Engineer: I'd start with the tryptophan. It sits on the target's surface, large, flat and aromatic, close to a stretch of helix that mixes greasy and acidic side chains. The target is the ParE toxin of a ParDE toxin-antitoxin system from Verrucomicrobiales, and the binder is a 91-residue miniprotein. Here are the two chains.

Target: MAFEVITHPEVLEELDEAMTYLQGRSLWSAERLLGEYDSHIAKITASPSGYHFVYREYRRINLKRFSYHVIYRVRDTSIYVIALAHDKRHPDYWKHHIQDEEQG

Starting binder: MLRIDKNKNLVIIAAFVKGFLLIVKIVKKGEEPEVEALAESEKGEKIKIDLDPKGNLKSVRVELPPGATISEEDLNEIVEKAIKLAKEELQ

Backbone model:
């Protein structure tokens, strides 16, 4: 079963911000984050229901080497990536992304 | 080479050339793309390559740790790779 990945626009900004933060210390760390993000999207696609719920129908997968996690949900054959969040960030900050998605 | 293209608005390309990690980032939010390339070796040698919206070279800045050098040939190859990757994406 092939899943379409739909990425909330704020996730691209969050990825750019995370990479920019890391590249200030080492471009190699920024590249590693980029690769881990991509591989974790692939993991979600391979096992969409394989990770635990954190709020309503939204699930979380943690990056392995970085204090970040991806928040997503599955509906039909689509995966909606709603956040790339630093683990120390306020746990509810991304919930306004839900309102954008549901209204849009 | 690692490439993430989430949509037409952001493209990130990573490549390795002459012992440097090269990252080319292209942001296509407006009428003109913004293009930036950064390169870094494991020793912390850093190169910032500013490209115009067509992928042509605007400037190069090199920051080397104490005692480090980079050959003109290696620098040229890194810069040429950044230009090539940017232009291929901007077509």

Analyst: That tryptophan is the target's W28. The helical residues around it include L27, E31 and L34, with L12, E13 and D16 on another stretch. ParE toxins are normally held in check by their partner antitoxin, ParD. One caution covers everything below: the structures and the effects on binding all come from computer prediction, and none has been measured at the bench. The starting binder is the first running best, and an edit is carried forward only if it is predicted to improve on the running best.

Engineer: Then take the binder's third strand. I'm worried L21->P might wreck binding. Should I be?

Analyst: Somewhat, yes: binding is predicted to worsen, so the running best stays as it is. The contacts don't show why. L21 packs against the target's L27, W28 and E31, and P21 still reaches all three. My inference is that the trouble lies in the strand itself, because proline is rigid and has no backbone N-H to offer a hydrogen bond.

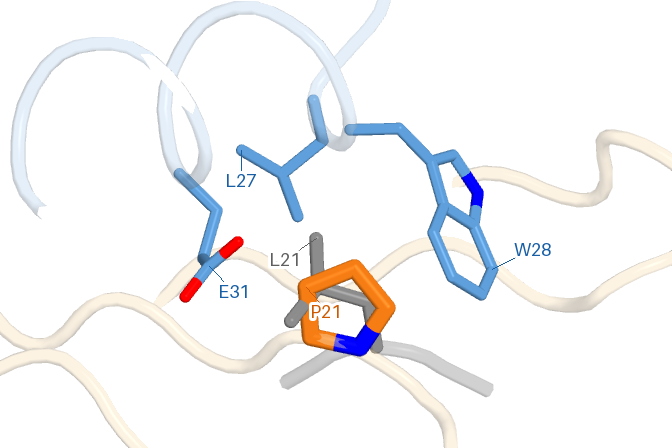
Close-up of L21->P, with the old side chain in gray, the new one in orange and the target's L27, W28 and E31 in blue. Here and below, any dashes link polar atoms that lie close in one sampled model; the text counts only contacts that most of the models share.

Engineer: On to the fourth strand. Should E40->L be avoided?

Analyst: Yes, the predicted drop in binding is large, and E40 stays. In the running best, E40's side chain hydrogen-bonds to the backbone of the target's L27 and lies against L27 and W28, while its own backbone bonds to W28. With leucine, the model no longer settles on a trustworthy arrangement, so there are no new contacts to read. Leucine is greasy and can't replace the side chain's hydrogen bond, which probably matters here.

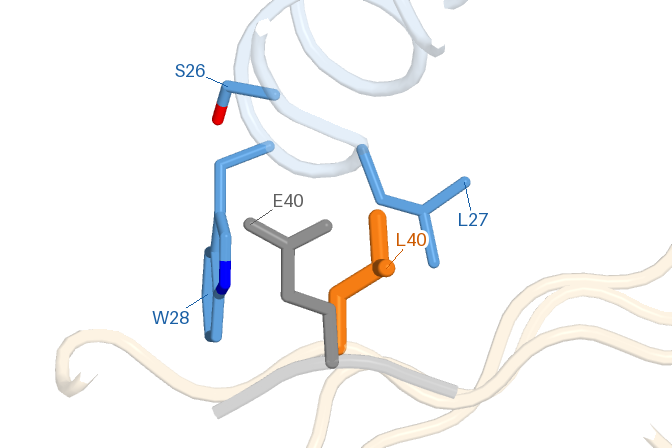
Close-up of E40->L, laid onto the earlier design's pose, with the target's S26, L27 and W28.

Engineer: What's the verdict on A39->I, right next door?

Analyst: Neutral: predicted binding is about unchanged, and the edit isn't carried forward. A39 only grazes the target's L27, and the larger I39 does no more than that. The added greasy bulk apparently finds little to press against.

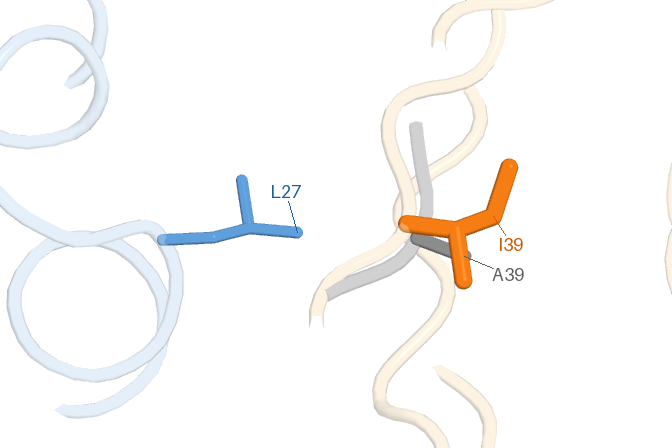
Close-up of A39->I, with the target's L27.

Engineer: Back to position 40, this time with a polar replacement. What does E40->T do to the strength of the complex?

Analyst: It weakens it badly, according to the prediction, so the running best keeps its glutamate. Again the model offers no arrangement it trusts, and the contacts E40 makes with the target's L27 and W28 can't be assumed to survive. Threonine can hydrogen-bond, but it is shorter than glutamate and uncharged. Polarity alone doesn't seem to be enough.

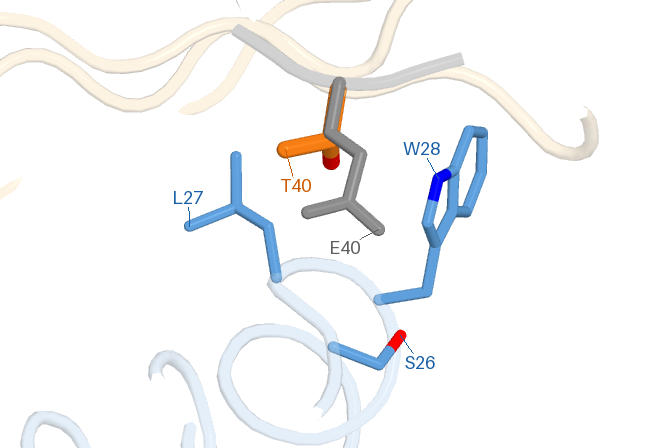
Close-up of E40->T, laid onto the earlier design's pose, with the target's S26, L27 and W28.

Engineer: Now two loop edits in one candidate, K29->N and E42->L. Would they strengthen how the binder grips the target?

Analyst: No, the grip is predicted to weaken, and neither edit is kept. K29 forms a salt bridge with the target's E13, and N29 has no lasting contact with the target. At the other site, E42 packs on W28 and so does L42. Losing a positive charge opposite an acidic residue is a plausible cause, but the edits come together, so the blame can't be assigned.

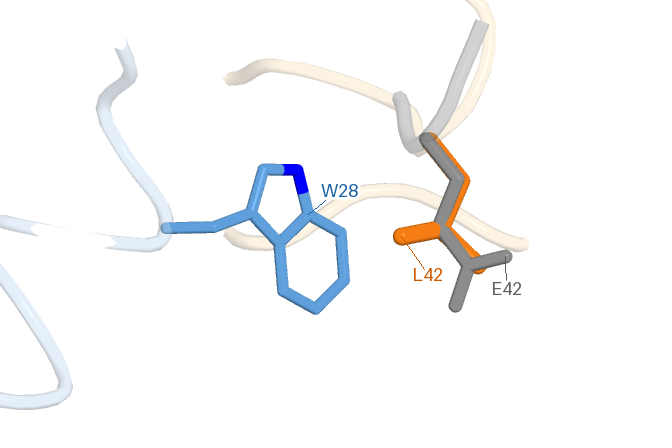
Close-up of E42->L, with the target's W28.

Engineer: In the first strand, I'm worried I4->L might wreck binding. Should I be?

Analyst: No, it seems to leave binding about where it was, and the running best doesn't change. I4 packs on the target's L34, and L4 touches L15 as well. Swapping one greasy side chain for another of the same size is a mild change, and the extra contact brings no clear predicted benefit.

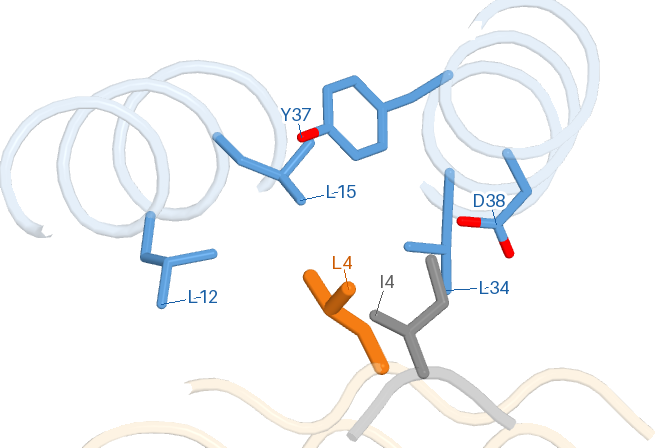
Close-up of I4->L, with the target's L12, L15, L34, Y37 and D38.

Engineer: The next candidate pairs L21->V in the third strand with K29->R in the loop. Should that pair be avoided?

Analyst: No, it gives a large predicted boost, and both edits carry forward into a new running best. The edited positions keep their contacts: V21 still packs on the target's L27, W28 and E31, and R29 keeps the salt bridge with E13. Elsewhere, the binder's I12 now reaches D16 and its F16 reaches E31. Valine is smaller than leucine and may let the neighbors settle better, but nothing here separates its share from arginine's.

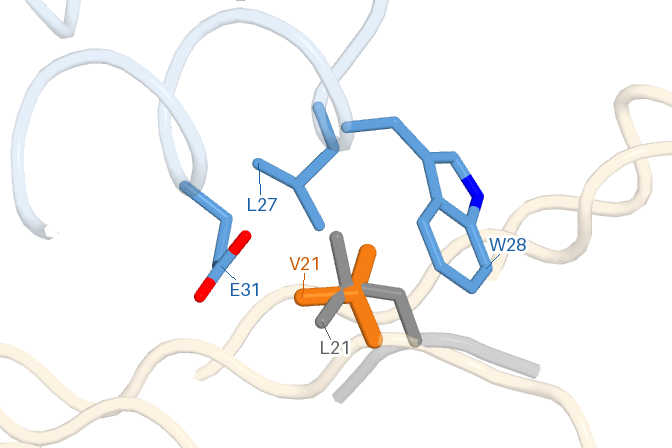
Close-up of L21->V, with the target's L27, W28 and E31.

Engineer: What's the verdict on V21->L with E42->K, made on that new running best?

Analyst: Unfavourable, with much weaker predicted binding, so V21 and E42 stay. Both new side chains keep the old contacts, L21 with the target's L27, W28 and E31, and K42 with W28. The losses are elsewhere: L10 and I12 let go of D16, and F16 lets go of E31. The larger leucine may disturb its neighbors, but E42->K also reverses a charge, and the two effects can't be told apart.

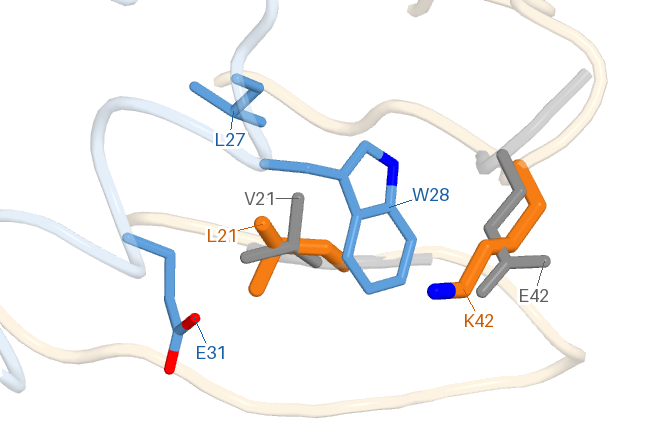
Close-up of V21->L and E42->K, with the target's L27, W28 and E31.

Engineer: What does I23->L, combined with R29->S, do to the strength of the complex?

Analyst: It weakens it, by prediction, and the running best holds. I23 packs on the target's M19, L27 and E31, and L23 loses M19. R29's salt bridge with E13 disappears, since serine is short and carries no charge. The binder's I12 also loses D16. The missing charge is a reasonable suspect, though the change at 23 may contribute too.

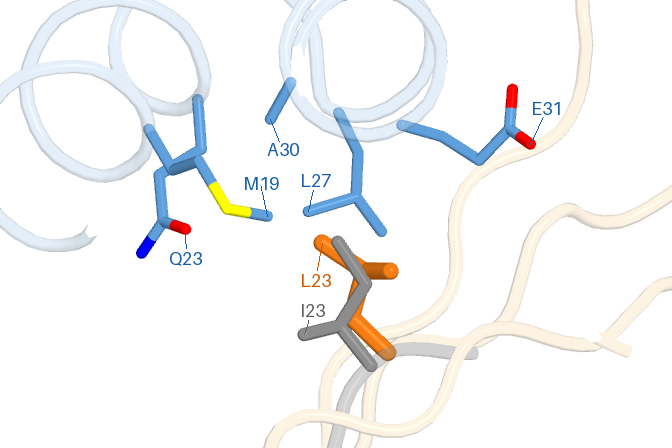
Close-up of I23->L, with the target's M19, Q23, L27, A30 and E31.

Engineer: Staying in the third strand, would V21->M plus I23->A strengthen how the binder grips the target?

Analyst: No, the predicted grip is far weaker, and neither edit goes forward. V21 and I23 together cover the target's L27 and E31, with V21 also on W28 and I23 on M19. For this pair the model gives no reliable placement. One side chain grows while the other shrinks to almost nothing, which could well spoil the fit, but the candidate can't say which change hurts more.

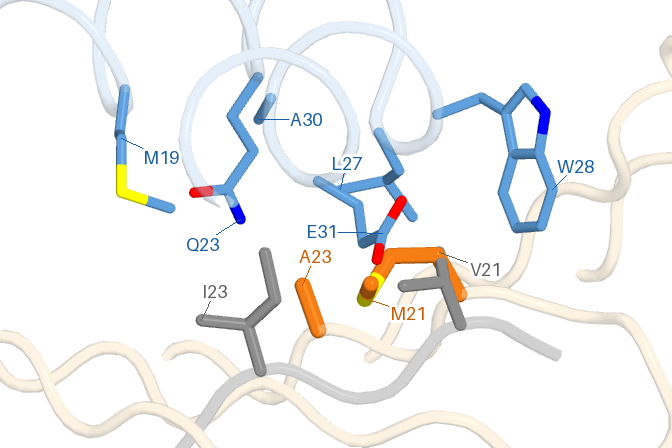
Close-up of V21->M and I23->A, with the target's M19, Q23, L27, W28, A30 and E31.

Engineer: I'm worried that F16->L together with F20->L might wreck binding. Should I be?

Analyst: It's a fair worry: binding is predicted to worsen, and both phenylalanines stay. F16, in the second strand, packs on the target's W28 and E31, whereas L16 keeps only W28. F20, in the third, just brushes W28, and so does L20. Leucine is smaller and not aromatic, so it probably covers less at position 16, though the paired edit leaves that unproven.

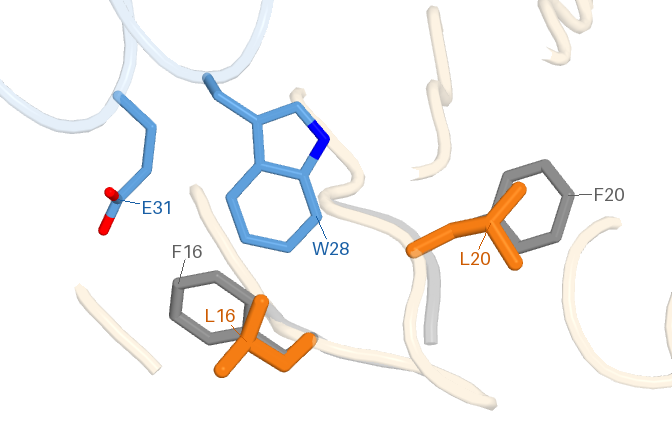
Close-up of F16->L and F20->L, with the target's W28 and E31.

Engineer: Should N7->G and V21->D, as a pair, be avoided?

Analyst: Yes, predicted binding drops sharply, and the running best is untouched. N7 has only a light contact with the target's P9, while V21 packs on L27, W28 and E31. With both edits in place, no dependable pose comes back. Aspartate would put a negative charge beside greasy residues and the acidic E31, a likely source of trouble, but glycine's part can't be excluded.

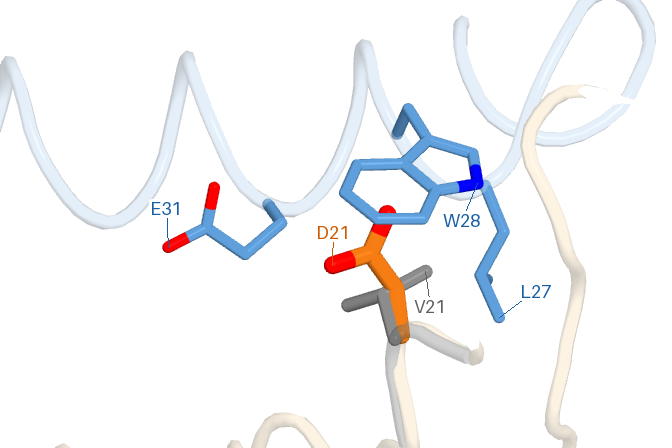
Close-up of V21->D, laid onto the earlier design's pose, with the target's L27, W28 and E31.

Engineer: An aromatic facing a tryptophan sounds appealing. What's the verdict on E42->F?

Analyst: Unfavourable, with weaker predicted binding, so E42 remains. E42 packs on the target's W28, but F42 scarcely meets it, and I12 loses its contact with D16. The phenylalanine is probably too bulky to settle where glutamate does. This edit is alone, so the loss belongs to it.

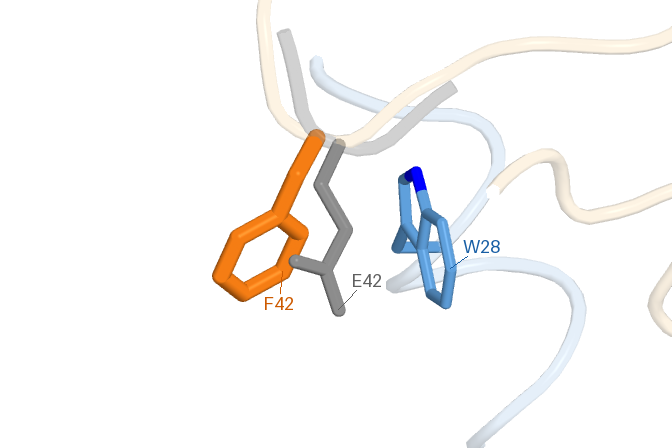
Close-up of E42->F, with the target's W28.

Engineer: What does N9->D, in the loop after the first strand, do to the strength of the complex?

Analyst: Nothing notable is predicted, and it isn't adopted. Neither N9 nor D9 holds any steady contact with the target. Some contacts shift elsewhere: N7's side chain gains a hydrogen bond to the backbone of P9 and I12 gains L12, while I23 loses E31. Those changes don't add up to a clear predicted gain or loss.

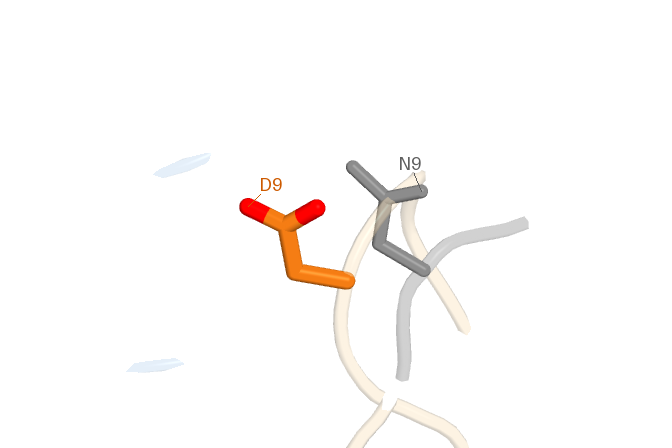
Close-up of N9->D, where no target residue is close enough to be drawn.

Engineer: Would K84->E, out on the binder's helix, strengthen how it grips the target?

Analyst: No, predicted binding stays roughly where it was, and K84 is kept. Neither side chain has a steady contact with the target. Even a full charge reversal seems to matter little this far from the interface.

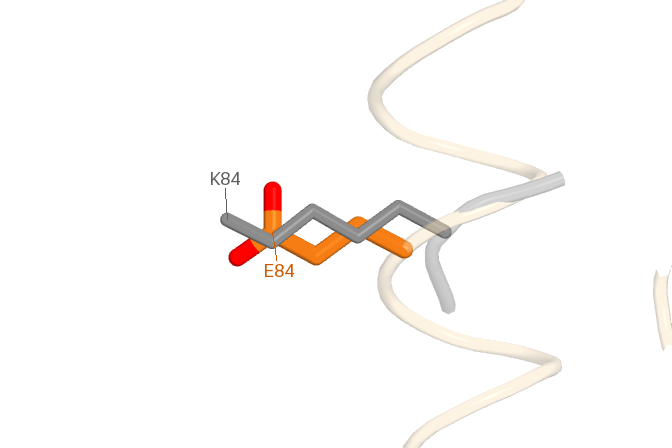
Close-up of K84->E, where no target residue is close enough to be drawn.

Engineer: I'm worried about N7->F with E40->N. Might that wreck binding?

Analyst: Yes, a severe loss is predicted, and the running best stands. N7 lightly touches the target's P9, and E40 has its hydrogen bonds and packing at L27 and W28. The model finds no credible pose for the pair. Asparagine is polar, but shorter than glutamate and uncharged, so it may fail much as threonine does. Phenylalanine at 7 could also be to blame.

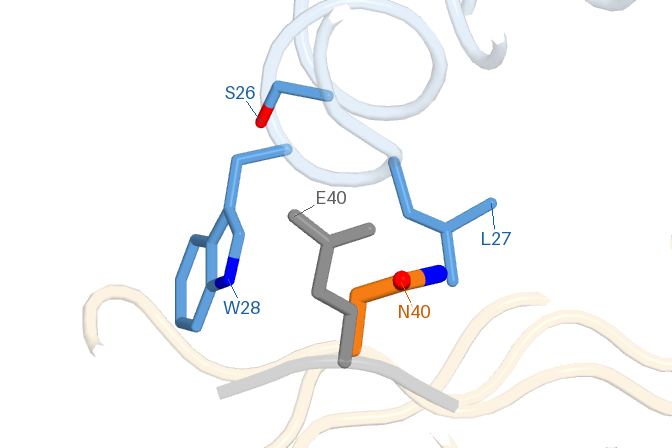
Close-up of E40->N, laid onto the earlier design's pose, with the target's S26, L27 and W28.

Engineer: Should D5->L, in the first strand, be avoided?

Analyst: No, it is predicted to improve binding, and it becomes the new running best. D5 only skims the target's L12, while L5 packs on L12, L34 and Y37. A greasy side chain probably suits that patch better than a charged one. N7 also gains side-chain hydrogen bonds to E13 and the backbone of P9, and I12 gains L12, while I23 gives up E31. As a single edit, it earns the credit itself.

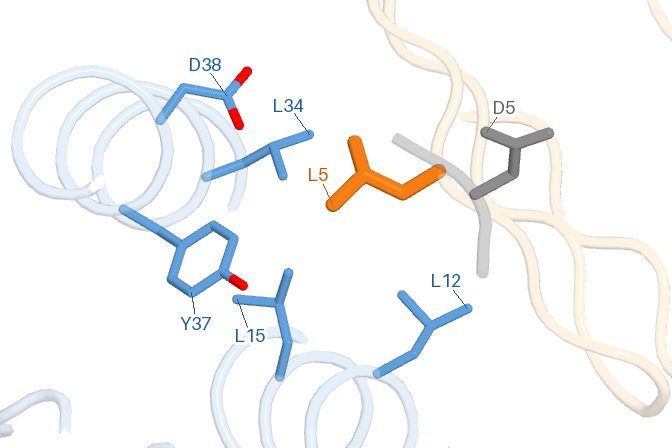
Close-up of D5->L, with the target's L12, L15, L34, Y37 and D38.

Engineer: So where does the binder end up?

Analyst: That candidate is the overall best. It carries D5->L, L21->V and K29->R, and is predicted to bind far better than the starting design.

Final binder: MLRILKNKNLVIIAAFVKGFVLIVKIVKRGEEPEVEALAESEKGEKIKIDLDPKGNLKSVRVELPPGATISEEDLNEIVEKAIKLAKEELQ

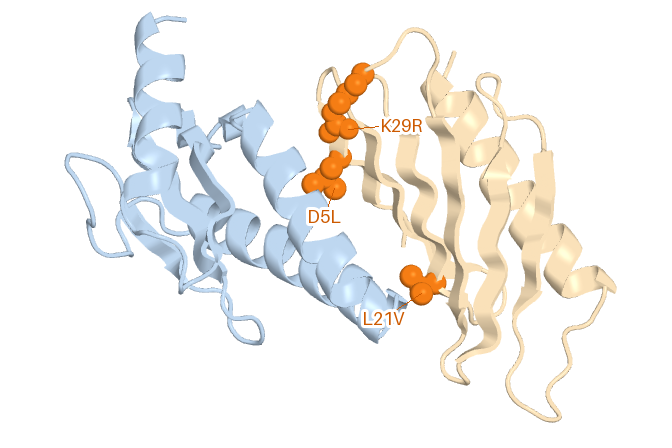
The whole final complex, with the target in pale blue, the binder in pale orange and the side chains that differ from the start as orange spheres.

Engineer: What does this target want from a binder, then?

Analyst: Around the target's L27 and W28, the predictions favor glutamate at binder position 40. Leucine and threonine each fail there alone, and asparagine fails in a pair, so both length and charge seem to count. Glutamate is also favored at 42, where phenylalanine alone does worse, and leucine and lysine do worse in pairs.

At 21, a small greasy valine looks best, though every test of it has a partner edit. Proline, tested alone against the original leucine, is worth avoiding, and aspartate looks risky. Phenylalanine at 16 and isoleucine at 23 also look worth keeping, again on evidence from paired edits.

Over L12, L34 and Y37, the predictions favor a greasy side chain at 5, with leucine clearly ahead of aspartate. Position 4 accepts isoleucine or leucine.

The target's acidic residues call for positive partners. R29 pairs with E13, and losing the charge there accompanies weaker predicted binding both times, though never in isolation. R3 pairs with D38 and K25 with D16; neither is tested, so keeping them is simply the cautious choice.

Positions 9, 39 and 84 tolerate the edits tried, so they offer room for change but little predicted gain. The main things to avoid are short or greasy replacements at 40, a bulky aromatic at 42, and giving up the positive charge at 29.